# Side-chain replacements in a nanobody against a Burkholderiales lytic transglycosylase

The target was a lytic transglycosylase from Burkholderiales, or possibly one domain of it: MLGRWGLLLCLAALLEAAPAHAERNCWIEAGARYRIDPGLLYAIAQLESGLNPRALGRNRDGSRDVGLMQINSSHLPLLARYGIGEEQLYDPCVSIHVAAWLLAGNFQRMGHSWTAVGAYNAASPGKRSLYASKIYRQLDPQTAARLTGAIDGASSREAPQR

The starting nanobody, numbered sequentially like the target, was: QVQLQESGGGLVQAGGSLRLSCAKSGRSSRIFGMGWFRQAPGKEREFVAAIIFAGGTTNYADSVKGRFTILRDKGMNTAYLQMNSLEPEDTAVYYCAAKTLPDIFSLEFAFWGQGTQVTVSS

Backbone model:
Amino acid sequence: MLGRWGLLLCLAALLEAAPAHAERNCWIEAGARYRIDPGLLYAIAQLESGLNPRALGRNRDGSRDVGLMQINSSHLPLLARYGIGEEQLYDPCVSIHVAAWLLAGNFQRMGHSWTAVGAYNAASPGKRSLYASKIYRQLDPQTAARLTGAIDGASSREAPQR
Amino acid sequence: QVQLQESGGGLVQAGGSLRLSCAKSGRSSRIFGMGWFRQAPGKEREFVAAIIFAGGTTNYADSVKGRFTILRDKGMNTAYLQMNSLEPEDTAVYYCAAKTLPDIFSLEFAFWGQGTQVTVSS
Repeated sequence: MLGRWGLLLCLAALLEAAPAHAERNCWIEAGARYRIDPGLLYAIAQLESGLNPRALGRNRDGSRDVGLMQINSSHLPLLARYGIGEEQLYDPCVSIHVAAWLLAGNFQRMGHSWTAVGAYNAASPGKRSLYASKIYRQLDPQTAARLTGAIDGASSREAPQR
Repeated sequence: QVQLQESGGGLVQAGGSLRLSCAKSGRSSRIFGMGWFRQAPGKEREFVAAIIFAGGTTNYADSVKGRFTILRDKGMNTAYLQMNSLEPEDTAVYYCAAKTLPDIFSLEFAFWGQGTQVTVSS
């Protein structure tokens, strides 16, 4: 009897620790809105926060990385013009849509490439390449298959390094 | 999805005031902002005012600045358009529109009300 109760508590804790299930429509919705594979957005969230919508990082320059997608606080002045403040960045769906919007901007500016994916996190070419490789390793097999032609076809010279 | 209902339209003399309201119904998608548009007979629909709920940021068409004020309810389900110093040129059908999260970075509004008539007589 006690073992069944302990098992239920463990399952409840796992469900609470993985709010990504409540966010499933937001991955597909943001992906469709910005033409980004939902699996790519999910891999970014996994790398950035371990899928923790309450995550908060602090950077040496005094900026913060907020929420599920680790949105940098330097974006707050621009986001405020759209009605998105720091508190809203802890909302998983807001975090996903903001991240997708920023990544789409990178694709627009830099081409549909792994360098643009790397620019989500890093400014320098070396750090961008490293970040892109980490994202690539987070991909599930189906997402990796979908992205192999789609991103490589846009910029084959920028394929992720292993 | 999002259902919007305008109210408060009607007939008013020039120089008068009206207050329009737009209410979102149900527990549908979260609204990040609302706007008002208007369409006079024979003219294209034009922007009037908009408000972003979280920050309270407002924007107005030049033709209504200083006369119209857009306001929001604390519950973030209702926007109001206070129209003062009304002129015959303000006569139009006034439409409410709402932004949800997928269109928050777009200039387009996803959901629209049915409209309410405002008529300003000389």

All structures and binding outcomes here were computed, not measured.

## 1. Leu101→Gln

Leu101, in the binder's CDR3, lay against the target's helical Cys93, Val94 and His97. The predicted effect of Leu101→Gln on binding was strongly detrimental. No reliable pose emerged, probably because a polar amide suited this largely nonpolar patch poorly. The starting nanobody remained the working design.

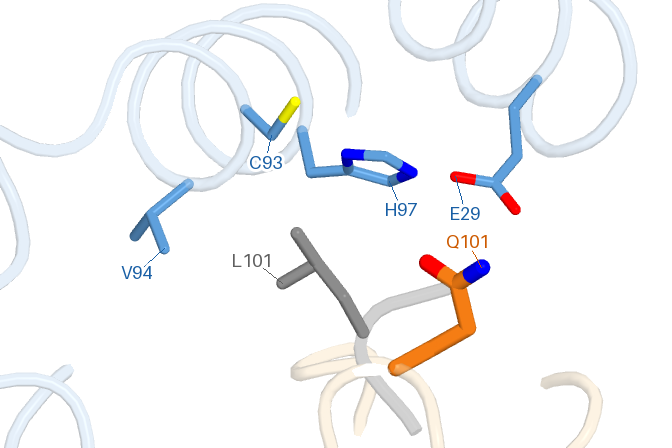
Leu101→Gln overlaid on the earlier pose, with the old side chain gray, the new one orange and target Cys93, Val94 and His97 blue. In every panel, a dashed line is a polar contact in that particular model; the description keeps to bonds found in a majority of the models.

## 2. Ser28→Gly/Ala54→Leu/Leu101→Tyr

Ser28 in CDR1 had no steady partner, Ala54 in CDR2 touched target Gln88, and Leu101 met the Cys93 patch. The variant was predicted to perform better and became the working design. Tyr101 kept leucine's partners, while Leu54 formed a backbone hydrogen bond to Gln88 and reached target Asp91. Gly28 made no steady contact, but neighboring Ser29 gained a hydrogen bond to target Glu29. These additions may have helped, although no single replacement could be credited.

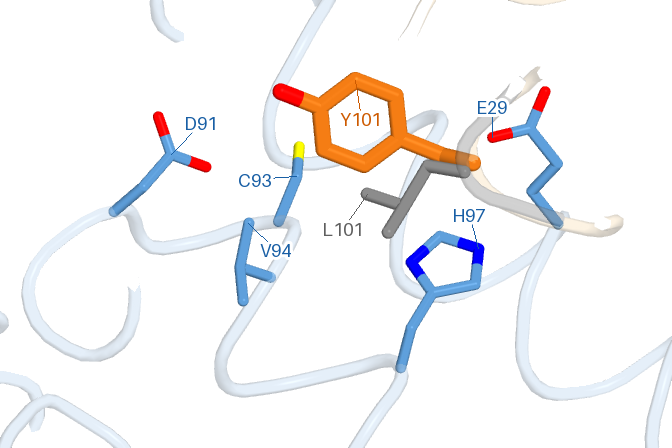
Leu101→Tyr beside target Cys93, Val94 and His97.

## 3. Leu54→Asn

Leu54 rested on the target's Gln88 and Asp91, hydrogen-bonding to the former through the backbone. Leu54→Asn yielded a binder expected to grip far less firmly, with no dependable pose. Despite its polar neighbors, this position apparently preferred a nonpolar side chain.

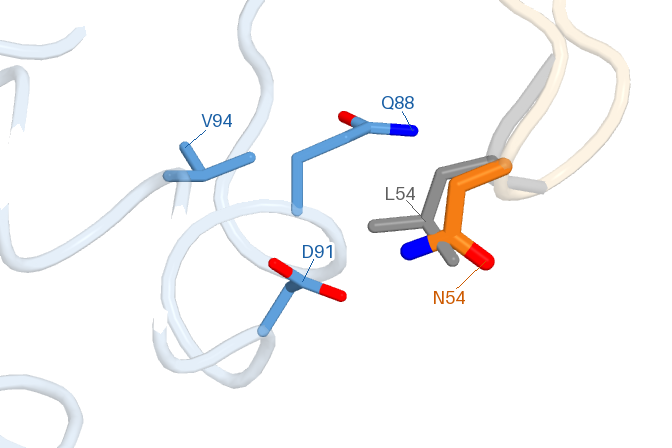
Leu54→Asn overlaid on the earlier pose near target Gln88 and Asp91.

## 4. Phe32→Asn/Leu54→Asn/Phe105→Met

Phe32 in CDR1 touched target Ile84, and Leu54 met Gln88 and Asp91. Phe105 in CDR3 sat among the target's Leu79, Tyr82, Ile84, Val98 and Trp101. The modelled effect on binding was severely detrimental, and the binder could not be placed reliably. Asn54 had already been damaging alone, so little could be inferred about its companions.

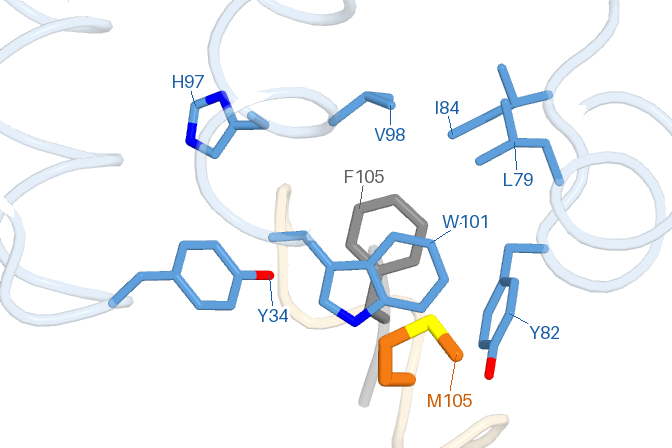
Phe105→Met overlaid on the earlier pose among target Leu79, Tyr82 and Trp101.

## 5. Phe105→Arg

Phe105 occupied the hydrophobic pocket lined by target Leu79, Tyr82, Ile84, Val98 and Trp101. The arginine variant was predicted to perform far worse than the working design and lacked a convincing pose. Burying a charge among nonpolar residues was probably too costly.

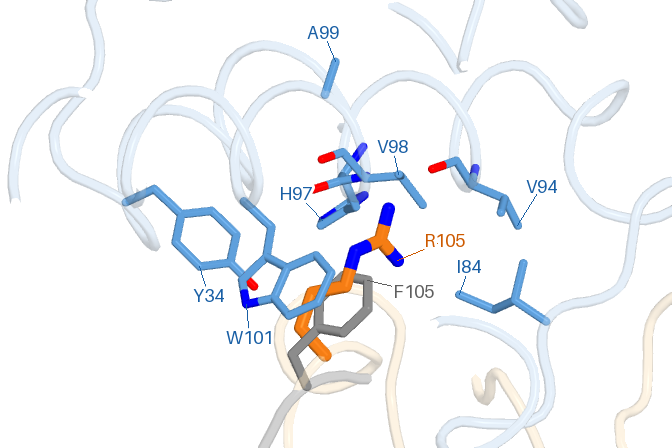
Phe105→Arg overlaid on the earlier pose near target Ile84, Val98 and Trp101.

## 6. Phe32→Leu/Thr57→Phe/Phe105→Ser

Phe32 contacted target Ile84, Thr57 in CDR2 only grazed target Glu87 and Gln88, and Phe105 filled the pocket. The replacements yielded a much weaker predicted grip and no settled pose. Small, polar serine would plausibly leave the pocket empty, although its effect was not isolated.

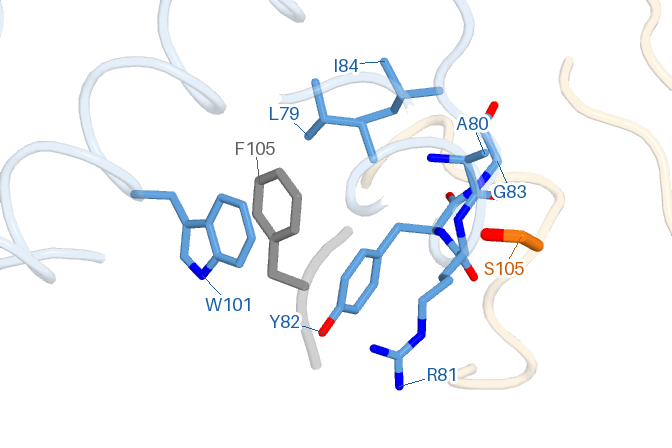
Phe105→Ser overlaid on the earlier pose near target Leu79, Tyr82 and Ile84.

## 7. Ile52→Tyr/Gly55→Asn/Phe105→Val

In CDR2, Ile52 lay on target Gly83 and Gly55 brushed Gln88, while Phe105 held the pocket. The computed effect on binding was detrimental. Tyr52 added contact with target Tyr82, Asn55 and Asn59 hydrogen-bonded to the target backbone, and Asp103 formed a salt bridge with target Arg33. However, Val105 reached only Tyr82 and Trp101, and the hydrogen bonds from Ser29 and Leu54 disappeared. The new polar contacts apparently did not offset these losses.

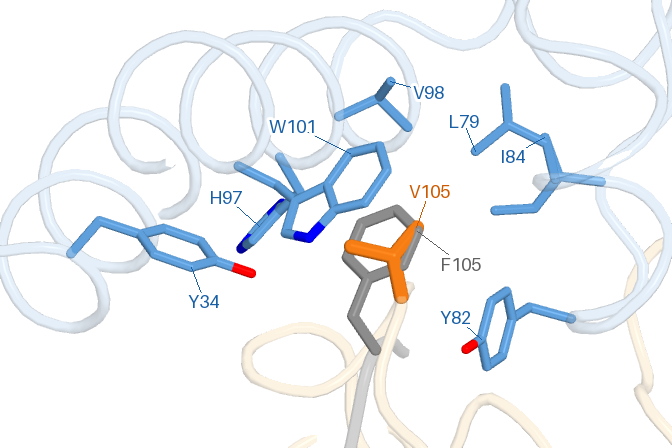
Phe105→Val near target Tyr82 and Trp101.

## 8. Phe105→Tyr

This replacement added a hydroxyl to the ring nestled between target Leu79, Tyr82, Ile84, Val98 and Trp101. The variant was predicted to perform far worse than the working design, with no trustworthy pose. Aromaticity was thus insufficient, perhaps because the pocket offered the hydroxyl neither room nor a partner.

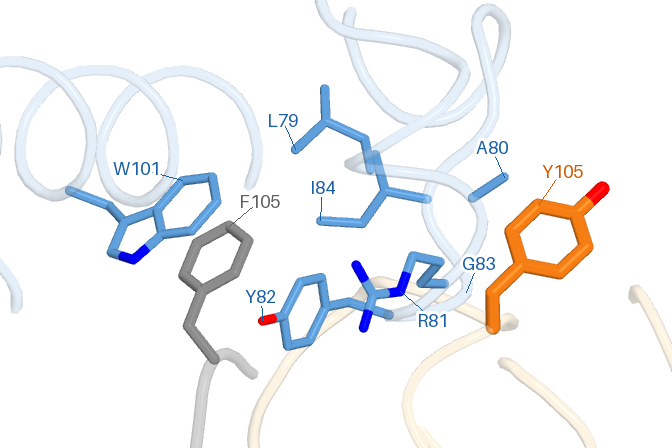
Phe105→Tyr overlaid on the earlier pose near target Leu79, Tyr82 and Trp101.

## 9. Ile52→Gln/Gly55→Tyr/Phe105→Ile

Ile52 touched target Gly83, Gly55 skimmed Gln88, and Phe105 lay in the pocket. This binder was expected to grip about as firmly as the working design, which was retained. Ile105 reached only target Tyr82 and Trp101, and the Phe32 contact and Leu54 hydrogen bond were lost. In possible compensation, Gln52 hydrogen-bonded to target Gln88 and the Gly83 backbone, and Tyr55 to the Glu87 backbone. Binder Ile104 also gained contact with Val94 and His97, and Leu107 with Tyr82.

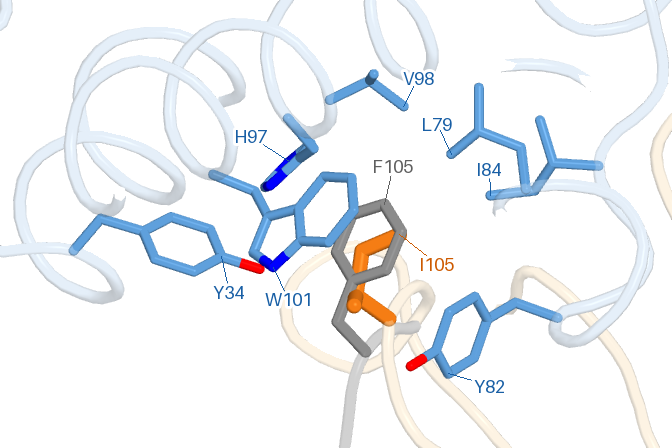
Phe105→Ile near target Tyr82 and Trp101.

## 10. Ser29→Lys/Leu54→His/Phe105→Arg

Ser29 hydrogen-bonded to target Glu29, Leu54 met Gln88 and Asp91, and Phe105 occupied the pocket. The predicted effect on binding was strongly detrimental, leaving the pose uncertain. Arg105, damaging alone, could have accounted for this, whatever lysine offered the target's glutamate.

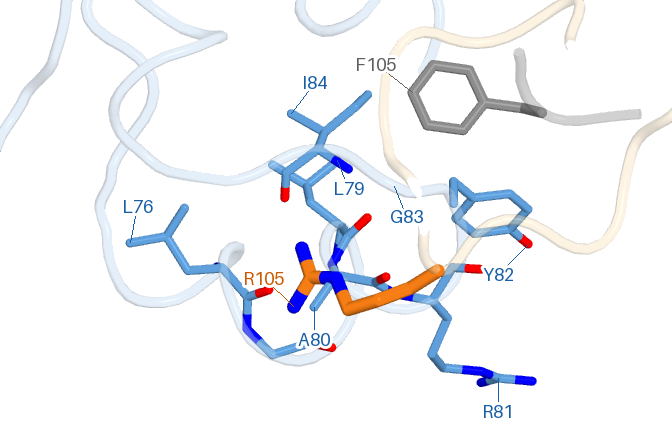
Phe105→Arg overlaid on the earlier pose near target Leu79, Arg81 and Tyr82.

## 11. Arg30→Lys/Tyr101→Trp/Phe105→Arg

Arg30 in CDR1 lightly touched target Asp91 and Cys93, Tyr101 covered the Cys93 patch, and Phe105 filled the pocket. The variant performed far worse than the working design in the prediction and had no credible pose. Arg105 was again the likely cause, obscuring the two more conservative replacements.

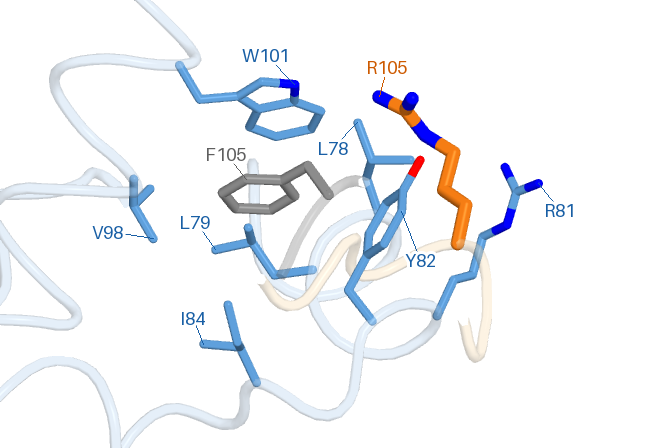
Phe105→Arg overlaid on the earlier pose near target Tyr82, Val98 and Trp101.

## 12. Tyr101→Leu

Tyr101 lay against target Cys93, Val94 and His97. Restoring leucine yielded a binder predicted to grip more firmly, and it became the working design. Leu101 touched Cys93 and His97, while Phe32 gained contacts with target Gly83 and Gln88. The smaller side chain may have let the loops settle closer, which suggested that design 2 had owed its gain to its other replacements.

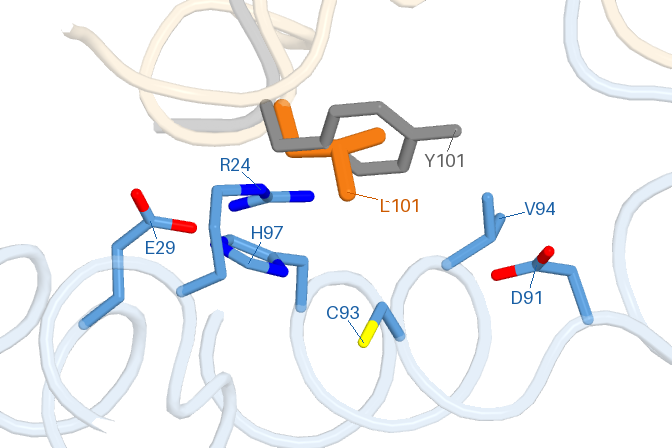
Tyr101→Leu beside target Cys93, Val94 and His97.

## 13. Ser29→Glu/Leu54→Gln/Phe105→Trp

Ser29 hydrogen-bonded to target Glu29, Leu54 rested on Gln88 and Asp91, and Phe105 sat in the pocket. The modelled effect on binding was severely detrimental, with no reliable placement. Repulsion between the glutamates, polarity at binder position 54 and crowding by tryptophan were all possible causes.

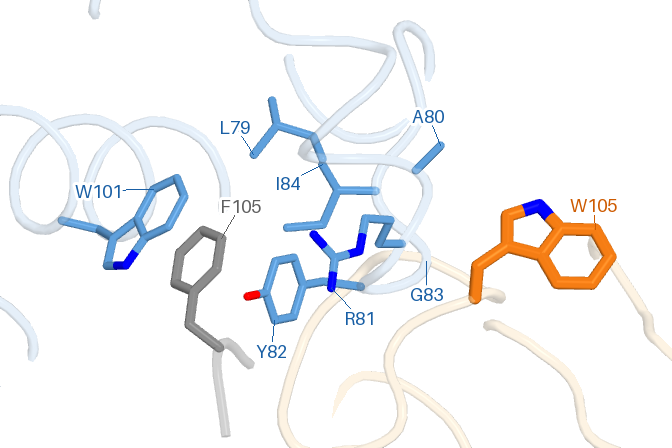
Phe105→Trp overlaid on the earlier pose near target Leu79, Tyr82 and Trp101.

## 14. Gly33→Gln

The binder's Gly33, in CDR1, had no steady contact with the target. The glutamine variant was predicted to perform far worse than the working design and found no dependable pose. The contacts did not explain this result.

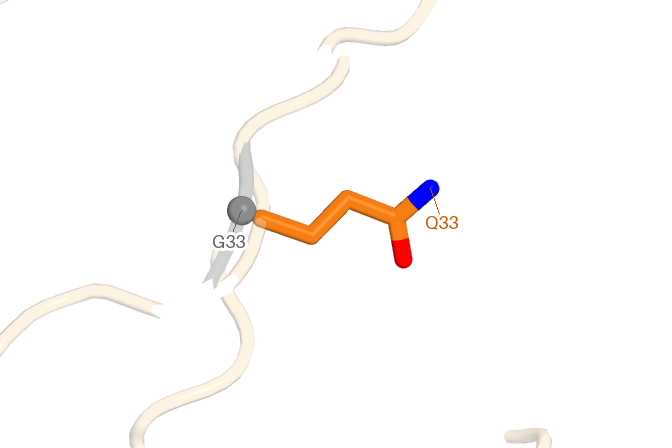
Gly33→Gln overlaid on the earlier pose, with no target residue close enough to draw.

## 15. Arg30→Glu/Gly55→His/Pro102→Gln

Arg30 now formed a salt bridge with target Asp91, and Gly55 grazed Glu87 and Gln88. Pro102 in CDR3 touched target Glu29 and made a backbone hydrogen bond to Arg33. The replacements yielded a far weaker expected grip and an uncertain pose. Reversing the charge opposite Asp91 was a plausible cause, but was not tested alone.

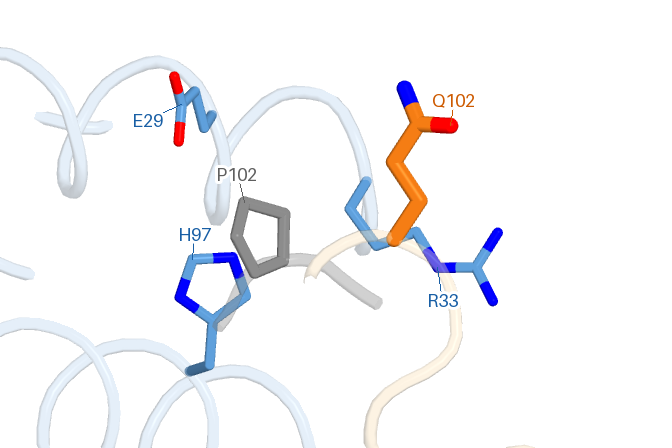
Pro102→Gln near target Glu29, Arg33 and His97.

## 16. Gly55→Asn/Leu101→Asn/Phe105→Leu

Gly55 brushed target Glu87 and Gln88, Leu101 touched Cys93 and His97, and Phe105 held the pocket. The computed effect on binding was strongly detrimental, and no convincing pose emerged. Asn101 recalled the unfavorable amide of design 1, although reduced pocket filling may also have contributed.

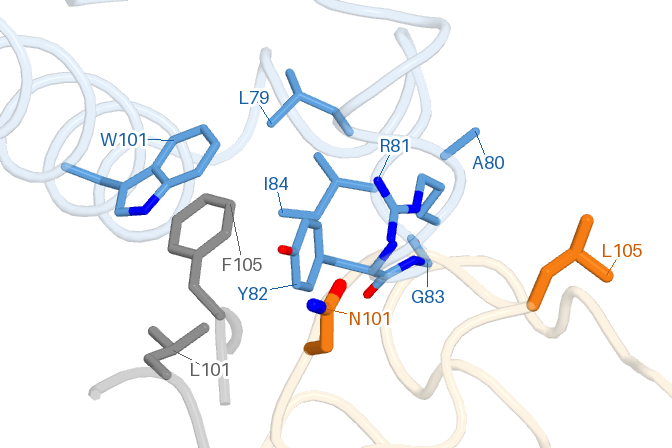
Phe105→Leu and Leu101→Asn overlaid on the earlier pose, with target Leu79, Tyr82 and Trp101.

## 17. Gly33→Gln/Leu54→Ala/Pro102→Leu

Gly33 had no steady partner, Leu54 met target Gln88 and Asp91, and Pro102 engaged target Glu29 and Arg33. The variant was predicted to perform better and became the working design. Leu102 kept proline's contacts and also lay against Arg33, while Ala54 retained the backbone hydrogen bond and the Asp91 contact. Thr57 gained a hydrogen bond to target Gln88, Phe105 reached Tyr34, and Leu107 reached Arg81. This broader interface may explain the gain, which could not be assigned to one replacement. Gln33 made no steady contact, and its tolerance here, unlike in design 14, evidently depended on the accompanying replacements.

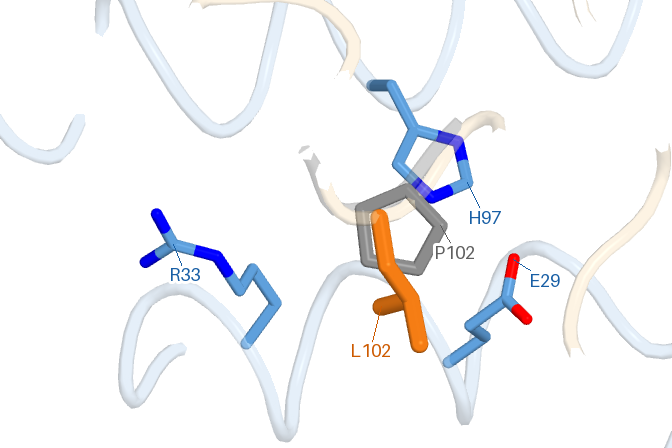
Pro102→Leu near target Glu29, Arg33 and His97.

## The final design and the target's preferences

Design 17 was the best overall, with a confidently modelled interface and far better predicted binding than the start. Its net replacements were Ser28→Gly/Gly33→Gln/Pro102→Leu, giving: QVQLQESGGGLVQAGGSLRLSCAKSGRGSRIFQMGWFRQAPGKEREFVAAIIFAGGTTNYADSVKGRFTILRDKGMNTAYLQMNSLEPEDTAVYYCAAKTLLDIFSLEFAFWGQGTQVTVSS

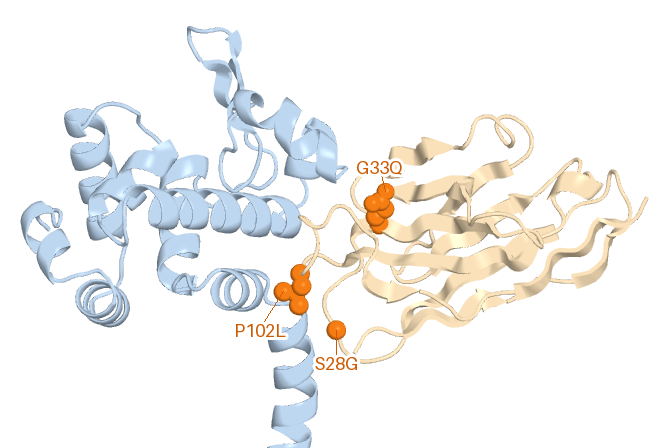
The final complex, with the target pale blue, the binder pale orange and side chains differing from the start as orange spheres.

The predictions favored an interface built on nonpolar CDR3 side chains. Phenylalanine at binder position 105 best filled the target pocket of Tyr34, Leu79, Tyr82, Ile84, Val98 and Trp101, and isoleucine broke even only alongside other replacements. Position 101 preferred leucine to tyrosine against target Val94 and His97, and leucine at 102 suited Glu29 and Arg33 in the final combination. Binder Phe32, Ile52, Ile104 and Leu107 extended the packing across the target's Arg81 to Ile84.

Around this core, the favored designs kept alanine or leucine at binder position 54 near target Gln88. The best also paired Ser29 with target Glu29, Arg30 with Asp91 and Thr57 with Gln88. The predictions argued most clearly against arginine or tyrosine at 105, glutamine at 101, asparagine at 54 and glutamine at 33 introduced alone, and more tentatively against acidic residues facing the target's Glu29 and Asp91.